# Designing a minibinder against a Paenibacillus HIT family protein

Target, a HIT family protein from Paenibacillus: MNNLNQDFTTLEYLARGTERQRSAYETLSKLKIMDVLHGYDPILVGTIPIHIDLPDSDLDIICEVHDFNGFKQWMVSEFGDLQDFRCVTRTVDGIRRIVANFRFQGWPIEIFGQPVPTKEQNGYRHMLIEHRILTILGDEGLSAIRELKSRGLKTEPAFAKLLKLEGDAYARLLEMVHWKEAEWIDFTEAWMGPKRAFPN

Starting binder: MLSYEQLIQAIRRAGLSPGRARKVEAKVERFRQMPPEDRKQPLWNGLSSADKLEDDIEDILENPRLSPADRAALEAALERIRE

The two are predicted to dock like this:
Amino acid sequence: MNNLNQDFTTLEYLARGTERQRSAYETLSKLKIMDVLHGYDPILVGTIPIHIDLPDSDLDIICEVHDFNGFKQWMVSEFGDLQDFRCVTRTVDGIRRIVANFRFQGWPIEIFGQPVPTKEQNGYRHMLIEHRILTILGDEGLSAIRELKSRGLKTEPAFAKLLKLEGDAYARLLEMVHWKEAEWIDFTEAWMGPKRAFPN
Amino acid sequence: MLSYEQLIQAIRRAGLSPGRARKVEAKVERFRQMPPEDRKQPLWNGLSSADKLEDDIEDILENPRLSPADRAALEAALERIRE
Repeated sequence: MNNLNQDFTTLEYLARGTERQRSAYETLSKLKIMDVLHGYDPILVGTIPIHIDLPDSDLDIICEVHDFNGFKQWMVSEFGDLQDFRCVTRTVDGIRRIVANFRFQGWPIEIFGQPVPTKEQNGYRHMLIEHRILTILGDEGLSAIRELKSRGLKTEPAFAKLLKLEGDAYARLLEMVHWKEAEWIDFTEAWMGPKRAFPN
Repeated sequence: MLSYEQLIQAIRRAGLSPGRARKVEAKVERFRQMPPEDRKQPLWNGLSSADKLEDDIEDILENPRLSPADRAALEAALERIRE
């Protein structure tokens, strides 16, 4: 159940967004990034899509990749001449991952691949959860998250601190992917009521 | 200081673009300030802060024009991150 109408699987929403979101749209469109990554089910994730970016934020694109050598050759072929290009494969806990990094039109860009459908990757799931939280909390919540991030917190730790979650921020937020309407109603009542308080 | 300051200076002299240099320096500072138990904890993409910093340093070490002192600082940092 998703009460959000935003389609994050295409880039068109960026064209109607903030100045930085429109810049990202123009940059990614000039790269033809969604066409280049066709066949890898690309999704732009991270902070830009949900307006919690900092001035130095990356454009992060997740992909489903099973043929790592072919993907690496394709990245080199398409982006290898771009500034600061590098592409690295790394296996962690038996799962192979590939990361391409480069810069284009002032944007640092990261393309991340693993052998998992992109809508099942934590990058997408976290973004949807964070978007829903921000939609519920409104402008005050957005400002609070951006303030925490400006102090040096990464995104998920910032959300965990805002929501007073203990433990591993990434795991605790990811539990919310399984929330049903009742849990979201309880969350909304707790955070939109007269006694709402963000951490000091 | 085989240490934070030697590492930062080696990165600044490594011939990276200004934008990339700033990104790598910020990763070093964030890594240094985070609790040790978090440094190898997987992030949203399954790679840790240590993994990402290792990748950057390994890439910088491919530069044949690094001074011997800068190479040593980068190699020492890489060894410490891997521990």

Nothing here is measured: every structure and outcome is a computed prediction.

## Design 1

Problem: The binder's Ser17 hydrogen-bonds to target Asp84, its Arg20 touches target Asp84 and Arg86, and its Trp44 rests against target Ile62, Gly123 and Tyr170. Is binding impaired by glycine in place of Ser17, lysine in place of Arg20 and arginine in place of Trp44?

Solution: Yes, predicted binding is severely impaired, so we keep the starting design. No reliable complex emerges. Losing tryptophan's broad ring may matter, but no change is tested alone.

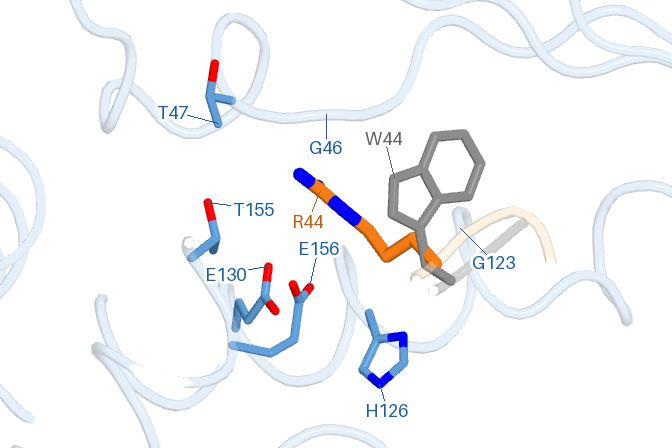
Arginine (new, orange) in place of Trp44 (old, gray), with target Gly123, His126 and Glu156 (blue). These views use one predicted model apiece and draw its polar contacts as dashes; a bond that most other predictions lack is treated as absent in the text.

## Design 2

Problem: Binder Arg20 lies against target Asp84 and Arg86, while binder Gly46 grazes target Val92 and Arg97. Would tryptophan in place of both be a step backward?

Solution: Yes, predicted binding worsens greatly. The binder's placement becomes uncertain, perhaps because the loop cannot accommodate so much bulk at position 46.

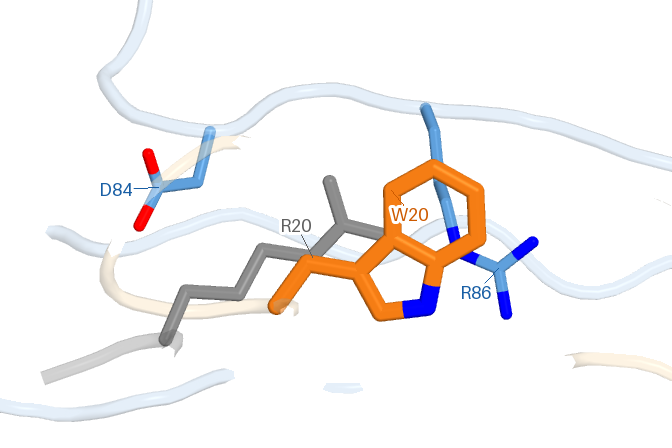
Tryptophan in place of Arg20, with target Asp84 and Arg86.

## Design 3

Problem: Say we engineer glutamine in place of Met1, isoleucine in place of Pro42 and arginine in place of Trp44. Only Trp44 has steady contacts, with target Ile62, Gly123 and Tyr170. Gain, loss, or no real change?

Solution: A large predicted loss, without a dependable complex. Design 1 shares Arg44, which casts suspicion on that change.

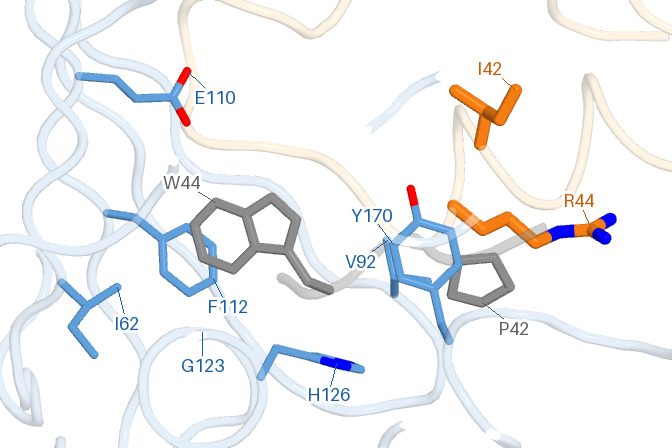
Binder Arg44 and Ile42 overlaid on the earlier pose, with target Ile62, Phe112 and Tyr170.

## Design 4

Problem: Binder Gln41 brushes target Asp168, and binder Asp56 forms a salt bridge with target Arg86. Is binding impaired by histidine in place of Gln41 and tryptophan in place of Asp56?

Solution: Yes, heavily, in the prediction, and the starting design stays. No clear arrangement emerges, so blaming the lost charge pair remains a guess.

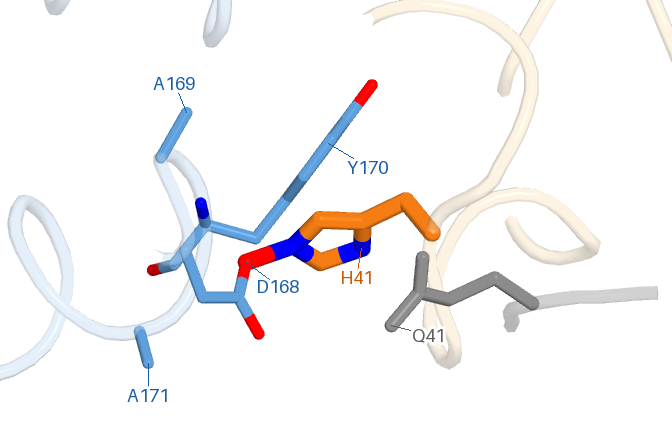
Histidine in place of Gln41, with target Asp168 and Tyr170.

## Design 5

Problem: Binder Gly19 skims target Arg103, and binder Arg20 touches target Asp84 and Arg86. Binder Lys23 bonds with the target's Asp58 and Asp56 backbone and touches its Pro108. Would glutamine in place of Gly19, tyrosine in place of Arg20 and aspartate in place of Lys23 be a step backward?

Solution: No, a predicted step forward, and all three changes carry on. Gln19 rests against target Arg103, with which Asp23 forms a salt bridge. Tyr20 keeps both neighbours without putting a positive charge beside target Arg86. Target Arg90 also trades a salt bridge with binder Asp51 for one with binder Glu58. Better charge matching plausibly helps.

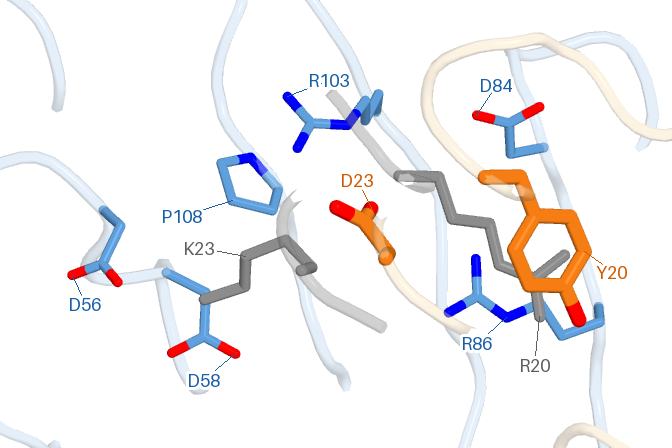
Tyrosine in place of Arg20 and aspartate in place of Lys23, with target Asp84, Arg86 and Arg103.

## Design 6

Problem: Binder Tyr20 touches target Asp84 and Arg86, the binder's Gly46 backbone bonds to target Arg97, and binder Asp55 meets target Val88 and Arg90. Say we engineer glutamine in place of Tyr20, serine in place of Gly46 and tyrosine in place of Asp55. Gain, loss, or no real change?

Solution: A large computed loss against design 5, with no trustworthy contacts to inspect. Removing Asp55's salt bridge to target Arg90 may contribute.

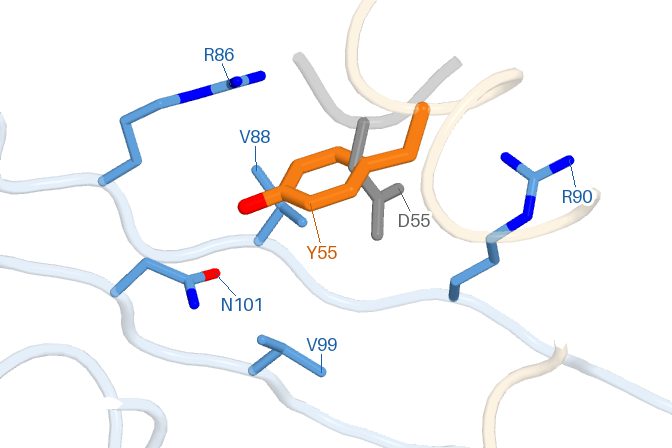
Tyrosine in place of Asp55, with target Val88 and Arg90.

## Design 7

Problem: Binder Ser17 bonds to target Asp84, binder Asn45 meets target Arg97 and Phe112, and binder Glu54 pairs with target Arg90. Is binding impaired by threonine in place of Ser17, serine in place of Asn45 and asparagine in place of Glu54?

Solution: Yes, modelled binding is impaired. Thr17 and Ser45 keep those partners, but neutral Asn54 hardly reaches target Arg90, making the lost salt bridge a likely cause.

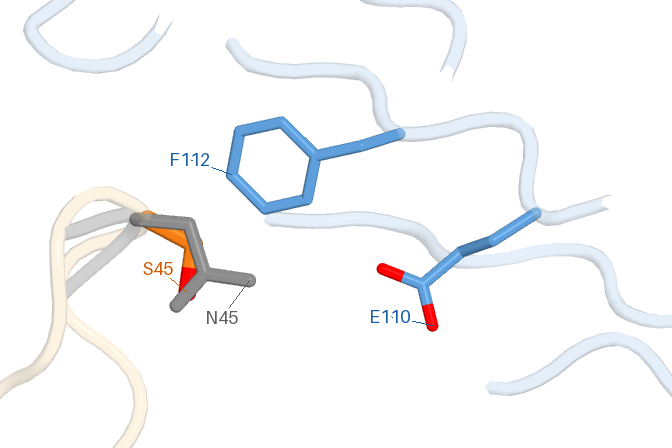
Serine in place of Asn45, with target Glu110 and Phe112.

## Design 8

Problem: Binder Tyr20 touches target Asp84 and Arg86. Binder Asn45 rests on target Phe112 and bonds through its backbone to target Arg97. Would arginine in place of Tyr20 and glutamine in place of Asn45 be a step backward?

Solution: No, a predicted step forward, making this the best design so far. Gln45, one carbon longer, keeps both contacts and adds hydrogen bonds to target Gln121 and the backbone of target Asn122 and Gly123. That reach probably explains the gain, since Arg20 brings back a like charge beside target Arg86, though neither change is isolated.

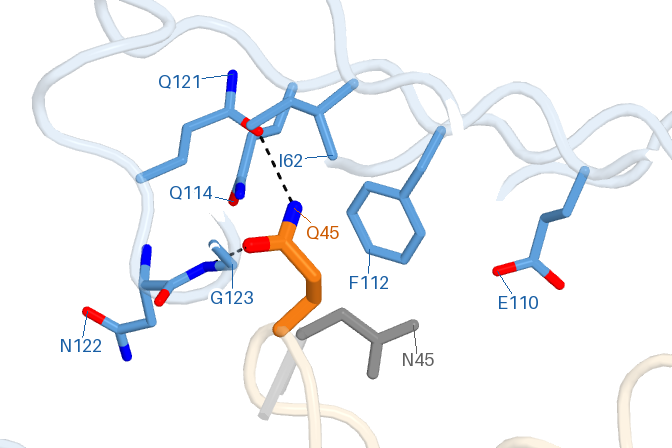
Glutamine in place of Asn45, with target Phe112, Gln121, Asn122 and Gly123.

## Design 9

Problem: Binder Leu43 touches target Tyr170, binder Trp44 nestles among target Val45, Asp60, Ile62, Phe112 and Gly123, and binder Gln45 bonds to the target's Gln121–Gly123 stretch. Say we engineer glycine in place of Leu43, arginine in place of Trp44 and asparagine in place of Gln45. Gain, loss, or no real change?

Solution: A predicted loss. Arg44 finds a salt bridge with target Glu156 but leaves target Val45, Ile62 and Phe112. Gly43 scarcely meets the target, and Asn45 lacks glutamine's extra bonds. One charge pair apparently cannot compensate.

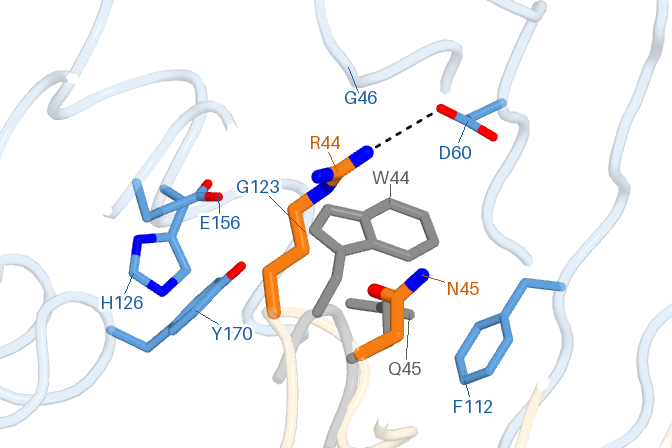
Arginine in place of Trp44 and asparagine in place of Gln45, with target Phe112 and Glu156.

## Design 10

Problem: Binder Gln45 bonds to target Gln121–Gly123, and binder Glu54 pairs with target Arg90. Is binding impaired by isoleucine in place of Gln45 and glutamine in place of Glu54?

Solution: Yes, predicted binding falls sharply. Isoleucine's side chain cannot hydrogen-bond, and uncharged Gln54 loses the salt bridge. These losses seem to outweigh new bridges elsewhere, to target Glu110 and Arg86.

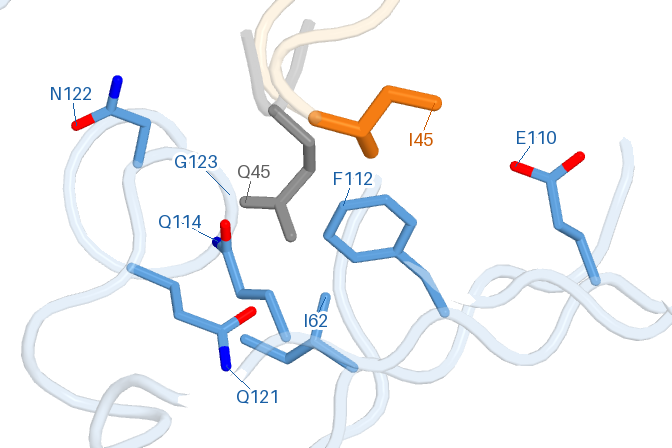
Isoleucine in place of Gln45, with target Phe112 and Gln121.

## Design 11

Problem: The binder's Gln19, Leu43 and Asp55 touch target Arg103, Tyr170, and Val88 plus Arg90, respectively. Would methionine in place of Gln19, glycine in place of Leu43 and glutamate in place of Asp55 be a step backward?

Solution: Yes, expected binding worsens greatly. Met19 keeps its contact, Gly43 nearly loses its own, and Glu55 touches target Arg90 without a salt bridge. Binder Asp51 also lets go of that arginine. Length may matter alongside charge at position 55.

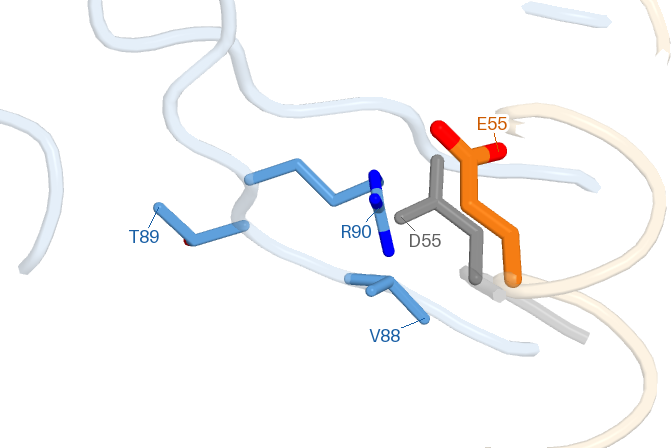
Glutamate in place of Asp55, with target Val88 and Arg90.

## Design 12

Problem: Say we engineer glutamate in place of Gln45, which bonds to target Gln121–Gly123, and proline in place of Glu54, which pairs with target Arg90. Gain, loss, or no real change?

Solution: A large predicted loss, with no settled placement. Glutamate lacks glutamine's hydrogen-bond donor, and proline may distort the binder's third helix.

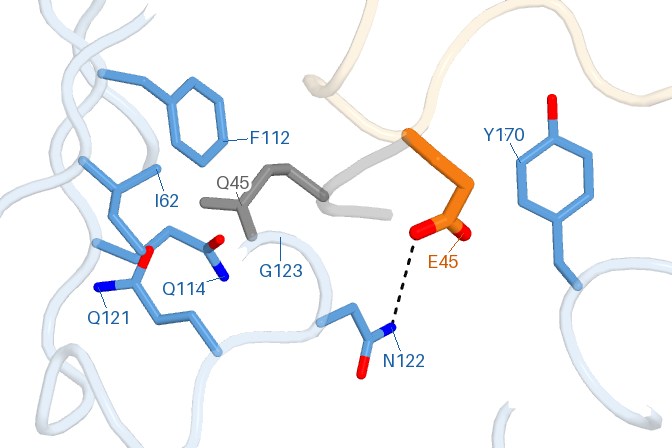
Glutamate in place of Gln45, with target Gln121, Asn122 and Gly123.

## Design 13

Problem: Binder Arg30 grazes target Gly152, binder Leu43 touches target Tyr170, and binder Gln45 bonds to target Arg97 and Gln121–Gly123. Is binding impaired by serine in place of Arg30, glutamate in place of Leu43 and leucine in place of Gln45?

Solution: Yes, computed binding is impaired. Ser30 makes no lasting contact, and Glu43 adds a salt bridge to target Lys154. Leu45, however, loses the hydrogen bonds and binder Trp44 slips off target Ile62, which probably costs more.

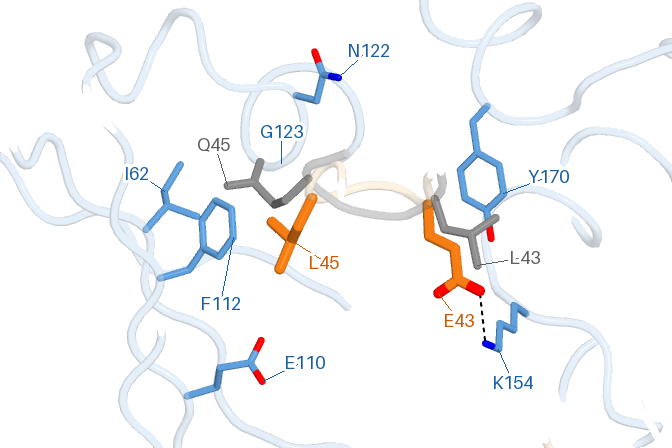
Leucine in place of Gln45 and glutamate in place of Leu43, with target Phe112, Lys154 and Tyr170.

## Design 14

Problem: Binder Arg30 brushes target Gly152, binder Gln45 holds target Gln121–Gly123, and binder Glu54 pairs with target Arg90. Would alanine in place of Arg30, valine in place of Gln45 and threonine in place of Glu54 be a step backward?

Solution: Yes, predicted binding is much weaker. Ala30 has no steady partner, while Val45 and Thr54 merely touch target Asp60 and Arg90, respectively. The loop also leaves target Ile62 and Tyr170. Losing polar bonds at two sites is a plausible cause.

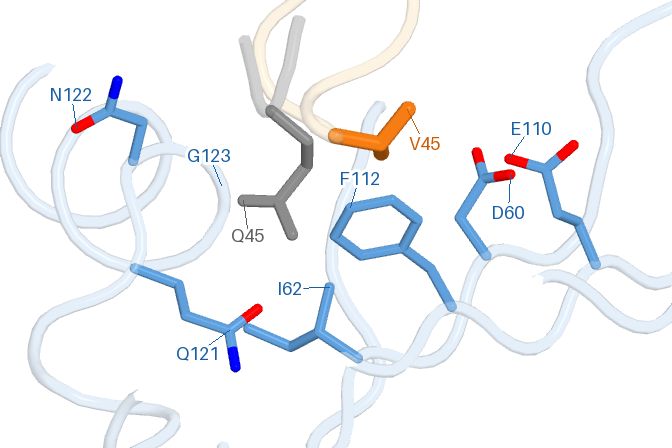
Valine in place of Gln45, with target Asp60, Ile62 and Phe112.

## Design 15

Problem: The binder's Gln19, Asp51 and Asp59 touch target Arg103, Arg90 and Arg86, respectively. Say we engineer glutamate in place of Gln19, leucine in place of Asp51 and tyrosine in place of Asp59. Gain, loss, or no real change?

Solution: A large predicted loss. The complex is too uncertain to explain it, though removing two acids beside target arginines may weaken attraction.

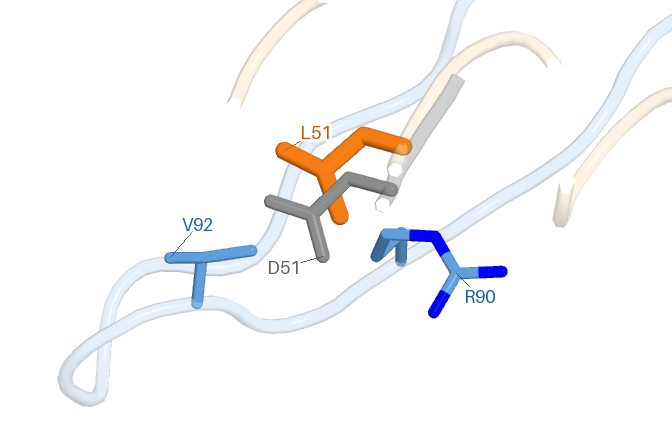
Leucine in place of Asp51, overlaid on the earlier pose, with target Arg90 and Val92.

## What this target wants

Design 8 is the best overall, predicted to bind far better than the start. It carries glutamine in place of Gly19, aspartate in place of Lys23 and glutamine in place of Asn45.

Final binder: MLSYEQLIQAIRRAGLSPQRARDVEAKVERFRQMPPEDRKQPLWQGLSSADKLEDDIEDILENPRLSPADRAALEAALERIRE

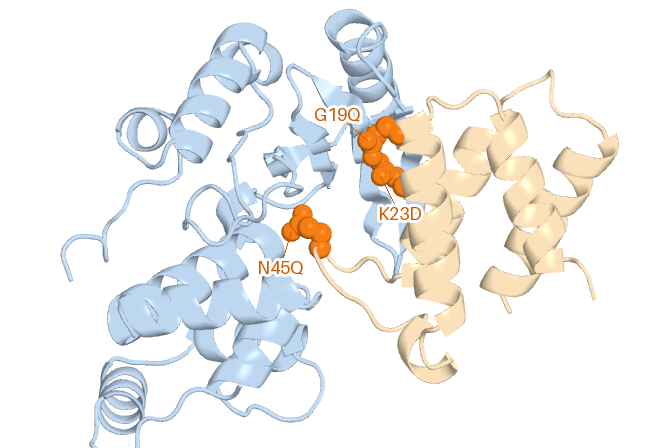
The final complex, with the target pale blue, the binder pale orange and changed side chains as orange spheres.

The predictions favor a binder loop with a large aromatic at position 44, against target Val45, Ile62 and Phe112, and glutamine at 45, whose amide reaches target Gln121–Gly123. Binder Leu43 and Leu47 add hydrophobic contact on either side.

They also favor an acidic third helix: binder Asp51, Glu54, Asp55 and Glu58 surround target Arg90, and binder Asp59 meets target Arg86. Near target Arg103, binder Gln19 and Asp23 are favored together, although Asp23's salt bridge is not among the final contacts.

The predictions argue against arginine at binder position 44, shorter, hydrophobic or acidic replacements for Gln45, larger residues in place of Gly46, and removing the helix's acids. Because changes always come in groups, each of these preferences remains an inference.